Scientist: The target is a putative Fe-Mo cluster-binding NifX family protein from Parvibacter caecicola.

Target sequence: MKIAVACEGGGVVSSKPGHCSSFVCYTVDKGIVTDCRNLPVFDNTPQKAAGILKALGLDALIAAGIDDELSQDLSDGQIEVVLRDGGAVREELEDYLNCLMSGEEEDYLD

Starting minibinder: SALRRRLRRRYRREALEDLELIARLIEAGVKLKLSKKTIAIIYKLIEQLKDADGGGMSKKEQRQARAEYREVYREYAEAKAQ

Computed backbone of the complex, before any changes:
């Protein structure tokens, strides 16, 4: 499972993944984080961001916000968009993984 | 979302399959050098993950369950590698 977090400076989740400083890319194997790589991005646009994220083969993107066009483009590419408050990157990743452990199937982000 | 539900099912199914394998090895008499505490946690997690009503877990309970799963997996991986 591959999960990226849109990152601003200082290790904080970005509300603008089309204009963020980097994507922190996690590889999660059987619920365990096995790799973590920071991918700096420069002169990013929503179109460039979509291309980068699709090329990474992600299952999900964590962000504190996202525009509708980028969100739809990622969802069309089978990438779940996960909206969180702009906390620390690793903490928001761990919270997402905690939520995946839940048995709850009810709607809470849709 | 449909994507979130699919990822959740995949995550939980993979975790459950691993836990049940470990439980079968224990029941078959394989010596895995797991603590009594860890064995008890394995059976607890199997019941939690099989329970269709498991959606009642609080955020704190979700965090605890994942932390327990990570510890079980780490101990099992170490025991297997010997």
């Amino acid at each position: 499972m591959k999960i990226a977090v849109a990152c601003e400076g200082g290790g904080v989740v970005s509300s603008k993944p089309g204009h963020c400083s980097s994507f922190v890319c996690y590889t999660v194997d059987k619920g365990i984080v096995t790799d973590c790589r920071n991918l700096p991005v420069f002169d990013n646009t929503p179109q460039k961001a979509a291309g980068i994220l699709k090329a990474l083969g992600l299952d999900a993107l964590i962000a504190a916000g996202i525009d509708d066009e980028l969100s739809q483009d990622l969802s069309d590419g089978q990438i779940e968009v996960v909206l969180r408050d702009g906390g620390a990157v690793r903490e928001e990743l761990e919270d997402y993984l905690n939520c995946l452990m839940s048995g709850e199937e009810e709607d809470y982000l849709d | 979302s449909a994507l979130r539900r699919r990822l959740r099912r995949r995550y939980r199914r993979e975790a459950l399959e691993d836990l049940e394998l470990i439980a079968r090895l224990i029941e078959a008499g394989v010596k895995l050098k797991l603590s009594k505490k860890t064995i008890a946690i394995i059976y607890k997690l199997i019941e939690q993950l099989k329970d269709a009503d498991g959606g009642g877990m609080s955020k704190k309970e979700q965090r605890q369950a994942r932390a327990e799963y990570r510890e079980v997996y780490r101990e099992y991986a170490e025991a297997k590698a010997q």

Every structure here, and every gain or loss of binding, is a computational estimate rather than a measurement.

Does R12W in the binder weaken the predicted interaction?

Colleague: Yes, it weakens it. R12, in the binder's first helix, hydrogen-bonds to the backbone of target M101 and S102 and lies against S102 and G103. Tryptophan probably cannot reproduce arginine's flexible reach, though the variant's placement is too uncertain to tell.

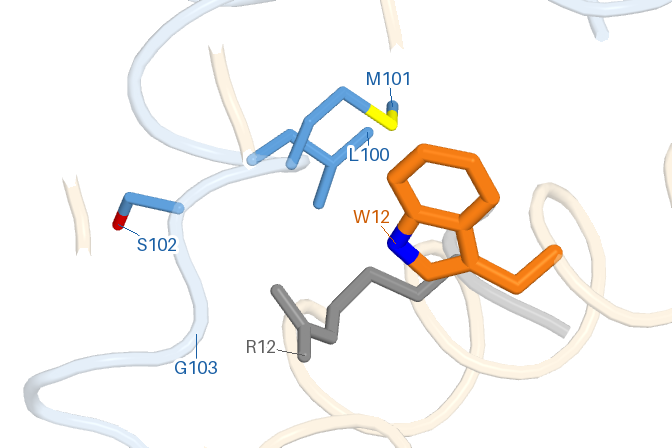
R12W near target M101, S102 and G103, with the old side chain gray, the new one orange and target residues blue. Throughout, dashed lines are the polar contacts of just the one model drawn; the description keeps to bonds found in a majority of the models.

Scientist: Is the G54E variant a stronger predicted binder than the incumbent, still our starting design?

Colleague: No, weaker. G54, in the second helix, just grazes the target loop from S102 to E104. Glutamate might crowd that loop or repel E104, but no reliable pose emerges.

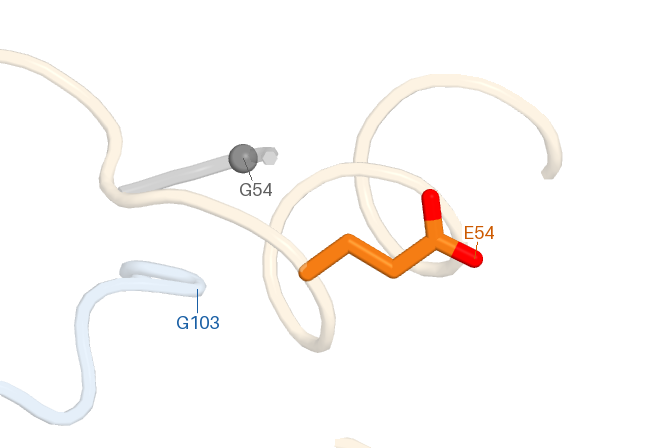
G54E near target G103, with the variant laid onto the earlier design's pose.

Scientist: True or false: R8Y with R63M would cost some predicted binding.

Colleague: True, binding is lost in the model. R8, in the first helix, touches target L100 and hydrogen-bonds to the E104 backbone; R63, in the third, rests on target N98. Both positive charges disappear opposite an acidic target, but with the pose unresolved, neither substitution can be singled out.

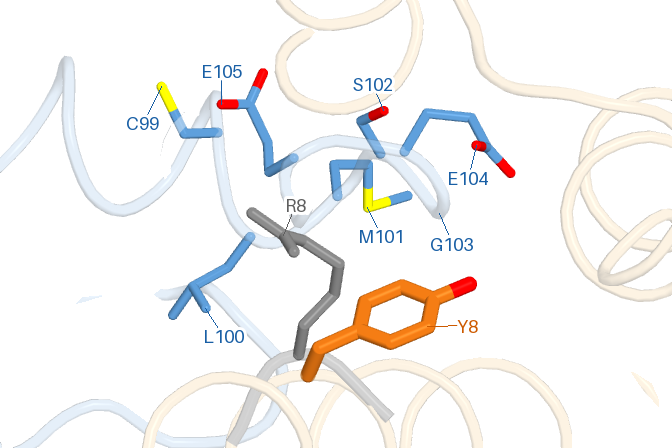
R8Y beside target residues C99 through E105.

Scientist: Is predicted binding lost with R4K and Q62L?

Colleague: Yes, it declines. R4, in the first helix, forms a salt bridge with target E80, and Q62, in the third, meets target N98 and S102. Lysine keeps the charge with fewer hydrogen-bond donors, while leucine faces polar neighbors with none. Either could matter; the new contacts are uncertain.

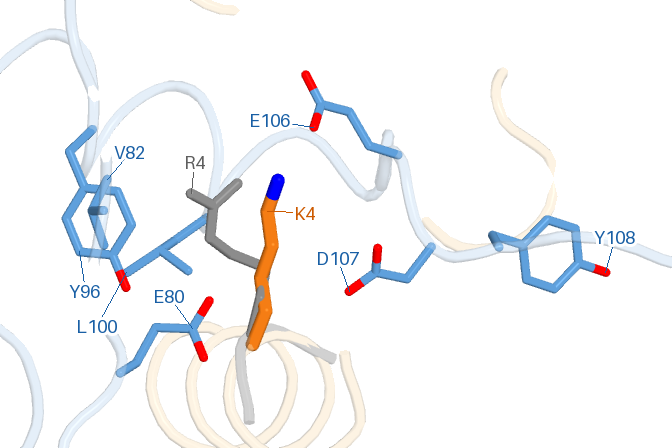
R4K near target E80, Y96 and L100.

Scientist: Should I expect R8S to leave binding intact, or change it?

Colleague: Change it, for the better, the prediction says. Serine keeps the contact with target L100 and trades the E104 backbone bond for bonds to the L100 and S102 backbone. A small polar residue seems to suit this close approach.

Elsewhere, binder R4 swaps its E80 salt bridge for a bond to the target's C99 backbone, and R12 loses its M101 bond. Binder M57 and Q62 gain hydrogen bonds to target S102 and E106, respectively. This variant becomes the incumbent.

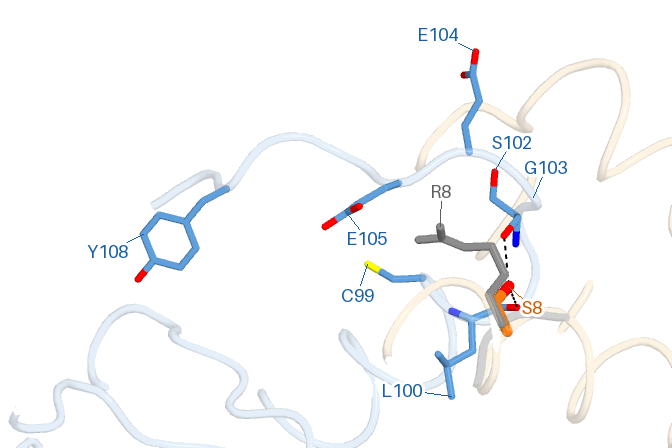
R8S near target L100, S102 and E104.

Scientist: Does M57F with R66A weaken the modelled interaction?

Colleague: Yes, it does. M57, in a binder loop, lies against target M101, whereas phenylalanine finds no lasting contact. R66, in the third helix, forms a salt bridge with target E94, bonds to the G31 backbone and lines L97, N98 and M101. Alanine keeps only the N98 and M101 contacts. Both losses may contribute.

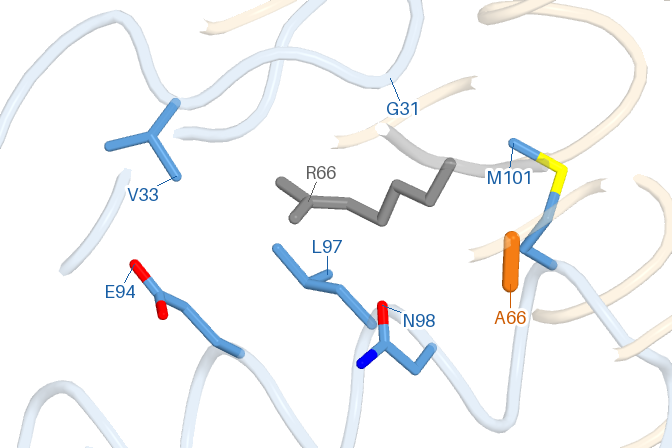
R66A near target G31, E94, N98 and M101.

Scientist: Is the variant with R4Q and R66M predicted to bind more strongly than the incumbent?

Colleague: No, far more weakly, and it has no dependable pose. R4 lies against target E80, C99 and E105, and R66 pairs with E94. Neutralizing both plausibly sacrifices attraction to two acidic patches.

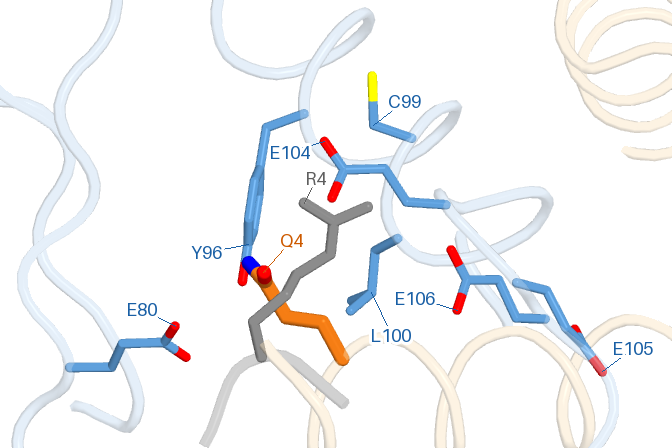
R4Q near target E80, C99 and E105.

Scientist: True or false: S1E with A52G would cost predicted binding.

Colleague: True, a great deal of it. Binder S1 bonds to target E105, and A52 to the target's G103 backbone. Both use their own backbone, so the substitutions need not break those bonds. Glutamate may repel E105, or glycine loosen the second helix, but no trustworthy structure settles it.

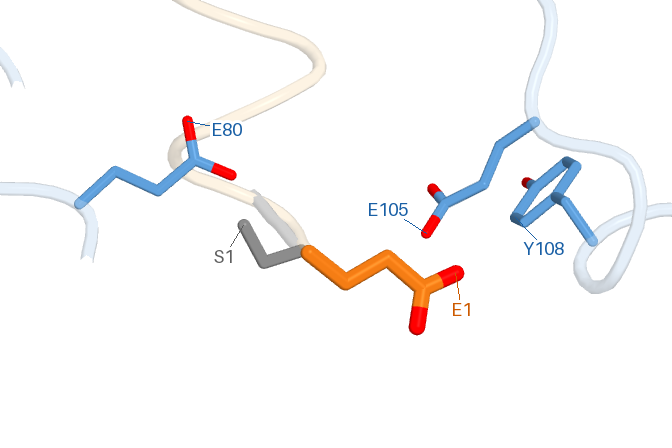
S1E near target E80, E105 and Y108.

Scientist: Is predicted binding lost with R66N alone?

Colleague: Yes, it declines. Asparagine bonds to the backbone of target L97 and N98 and still touches M101, but gives up the E94 salt bridge and the G31 bond. Binder R70 takes over bonding to G31, while M57 loses its hold on target M101 and S102. Arginine's length and charge appear valuable here.

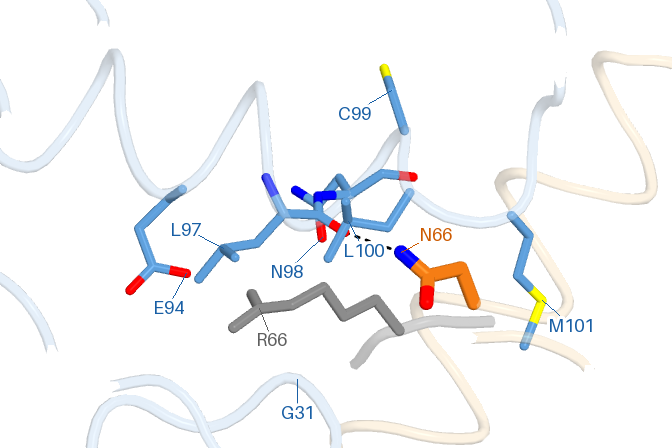
R66N near target E94, L97, N98 and M101.

Scientist: Should I expect R70A to leave binding intact, or change it?

Colleague: Expect a change for the worse. R70, one turn beyond R66, touches target I32 and also pairs with E94, although it sits near the positive target R90. Alanine only brushes I32. The salt bridge and packing apparently outweigh that repulsion.

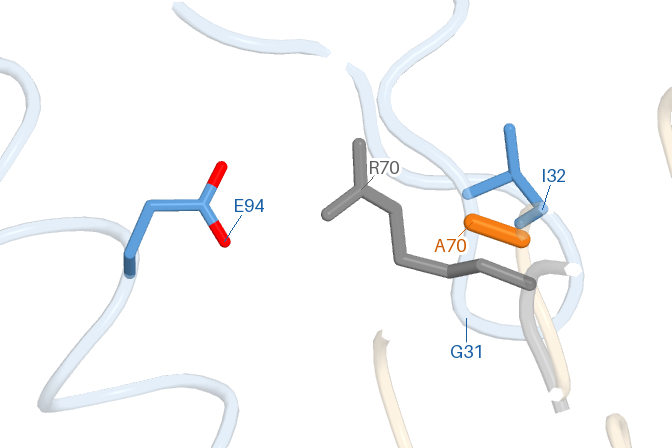
R70A near target G31, I32 and E94.

Scientist: Does A52Y with A65V weaken the predicted interaction?

Colleague: Yes, it weakens it. Tyrosine trades alanine's backbone bond with target G103 for a bond to the S102 backbone and contact with both residues. In the third helix, valine meets target M101, which alanine hardly reaches. However, binder S8 loses its bond to target S102, and R6 its bond to Q78. The added bulk may shift the fit, though the contacts give no clear explanation.

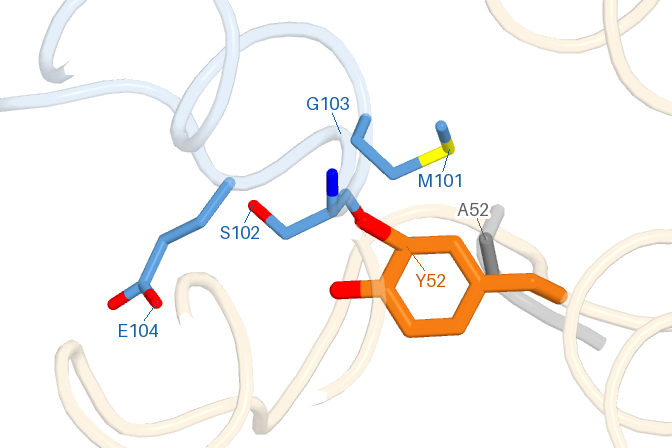
A52Y beside target residues M101 through E104.

Scientist: Is the variant with L3F and R66Y a stronger predicted binder than the incumbent?

Colleague: No, much weaker, with no credible placement. L3, early in the first helix, rests on target Q78 and E80, where a ring may fit poorly. Tyrosine at 66 cannot form the E94 salt bridge, consistent with the earlier replacements there, but it may not bear all the blame.

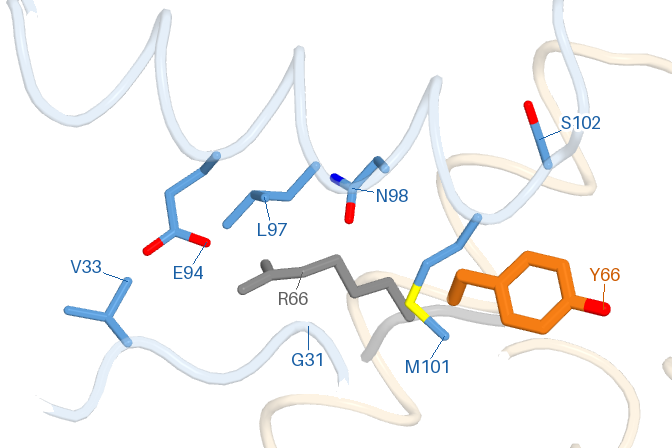
R66Y near target E94, L97, N98 and M101.

Scientist: True or false: Y11R with D53S would cost predicted binding.

Colleague: True, the computed loss is large and the pose indeterminate. Y11, in the first helix, nestles among target M1, G31, L100 and M101, while D53, in the second, only skims G103. I suspect the charge placed in that largely hydrophobic patch, though neither substitution is isolated.

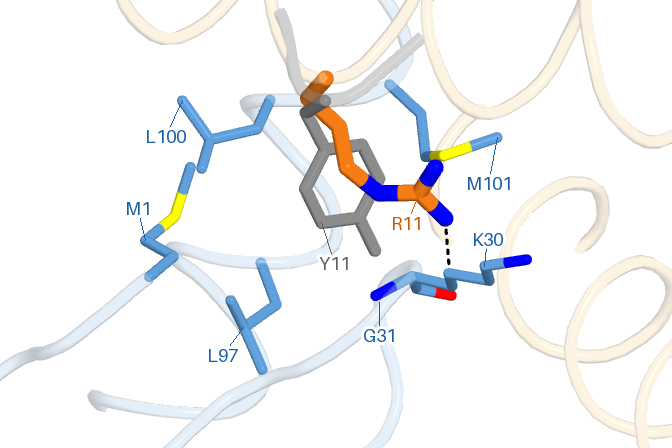
Y11R near target M1, G31, L100 and M101.

Scientist: Is predicted binding lost with S8F and K59Y?

Colleague: Yes, it falls sharply, and the binder's position becomes unclear. Phenylalanine lacks the hydroxyl that serine can offer the backbone of target L100 and S102. K59, in the third helix, scarcely reaches target E106. Both variants with a ring at position 8 fare poorly, though each carries a second substitution.

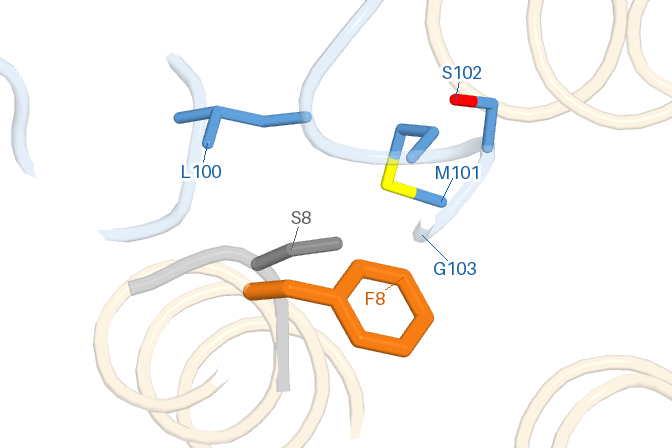
S8F beside target residues L100 through G103.

Scientist: Should I expect Y11F with D18T to leave binding intact, or change it?

Colleague: Change it, greatly for the better, by prediction. Phenylalanine keeps tyrosine's contacts and adds target V28 and L97. Farther along the first helix, threonine gives up aspartate's salt bridge with target K30, while binder E14 gains a bond to the K30 backbone. The helix may seat more snugly, but the credit cannot be divided. This is the new incumbent.

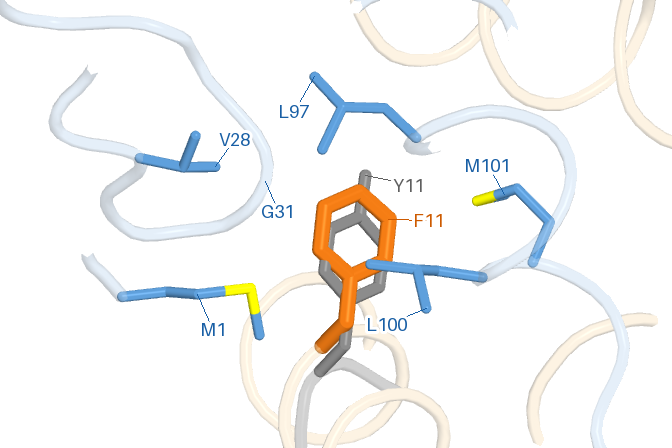
Y11F near target M1, V28, L97, L100 and M101.

Scientist: Does F11Y with A15I weaken the predicted interaction?

Colleague: No, the modelled interaction tightens. Tyrosine retains all of phenylalanine's contacts and adds a hydrogen bond to the target's G31 backbone, while binder R66 trades its own G31 bond for one to N98. One turn from position 11, alanine merely grazes target K30, whereas isoleucine reaches G31 and M101, plausibly extending the hydrophobic contact. Both substitutions are kept, and their separate effects are unknown.

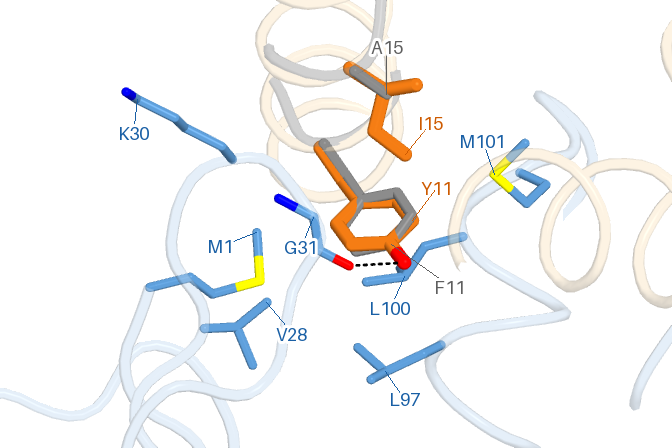
F11Y and A15I near target V28, K30, G31 and M101.

Scientist: Which design comes out best overall?

Colleague: That one, carrying R8S, A15I and D18T, with tyrosine restored at 11. Its interface is confidently modelled, and its predicted binding is far better than the starting design's.

Its sequence is: SALRRRLSRRYRREILETLELIARLIEAGVKLKLSKKTIAIIYKLIEQLKDADGGGMSKKEQRQARAEYREVYREYAEAKAQ

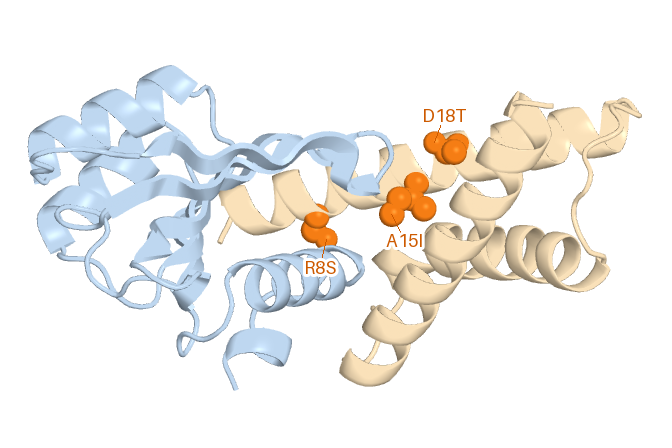
The final complex, with the target pale blue, the binder pale orange and side chains that differ from the start as orange spheres.

Scientist: So what does this target want from a binder?

Colleague: The predictions favor an aromatic residue at binder position 11, against target M1, V28, L97, L100 and M101. Tyrosine there does best alongside isoleucine at 15 and threonine at 18; the aspartate salt bridge to K30 appears dispensable. They favor small, polar serine at 8 and arginine at 12, bonding to the target backbone around L100 to S102, and arginines at 66 and 70 facing target E94.

They disfavor tryptophan at 12, glutamate at 54 and losing either of those E94 partners. From paired substitutions only, they also caution against rings at 8, a charge at 11 and replacing R4.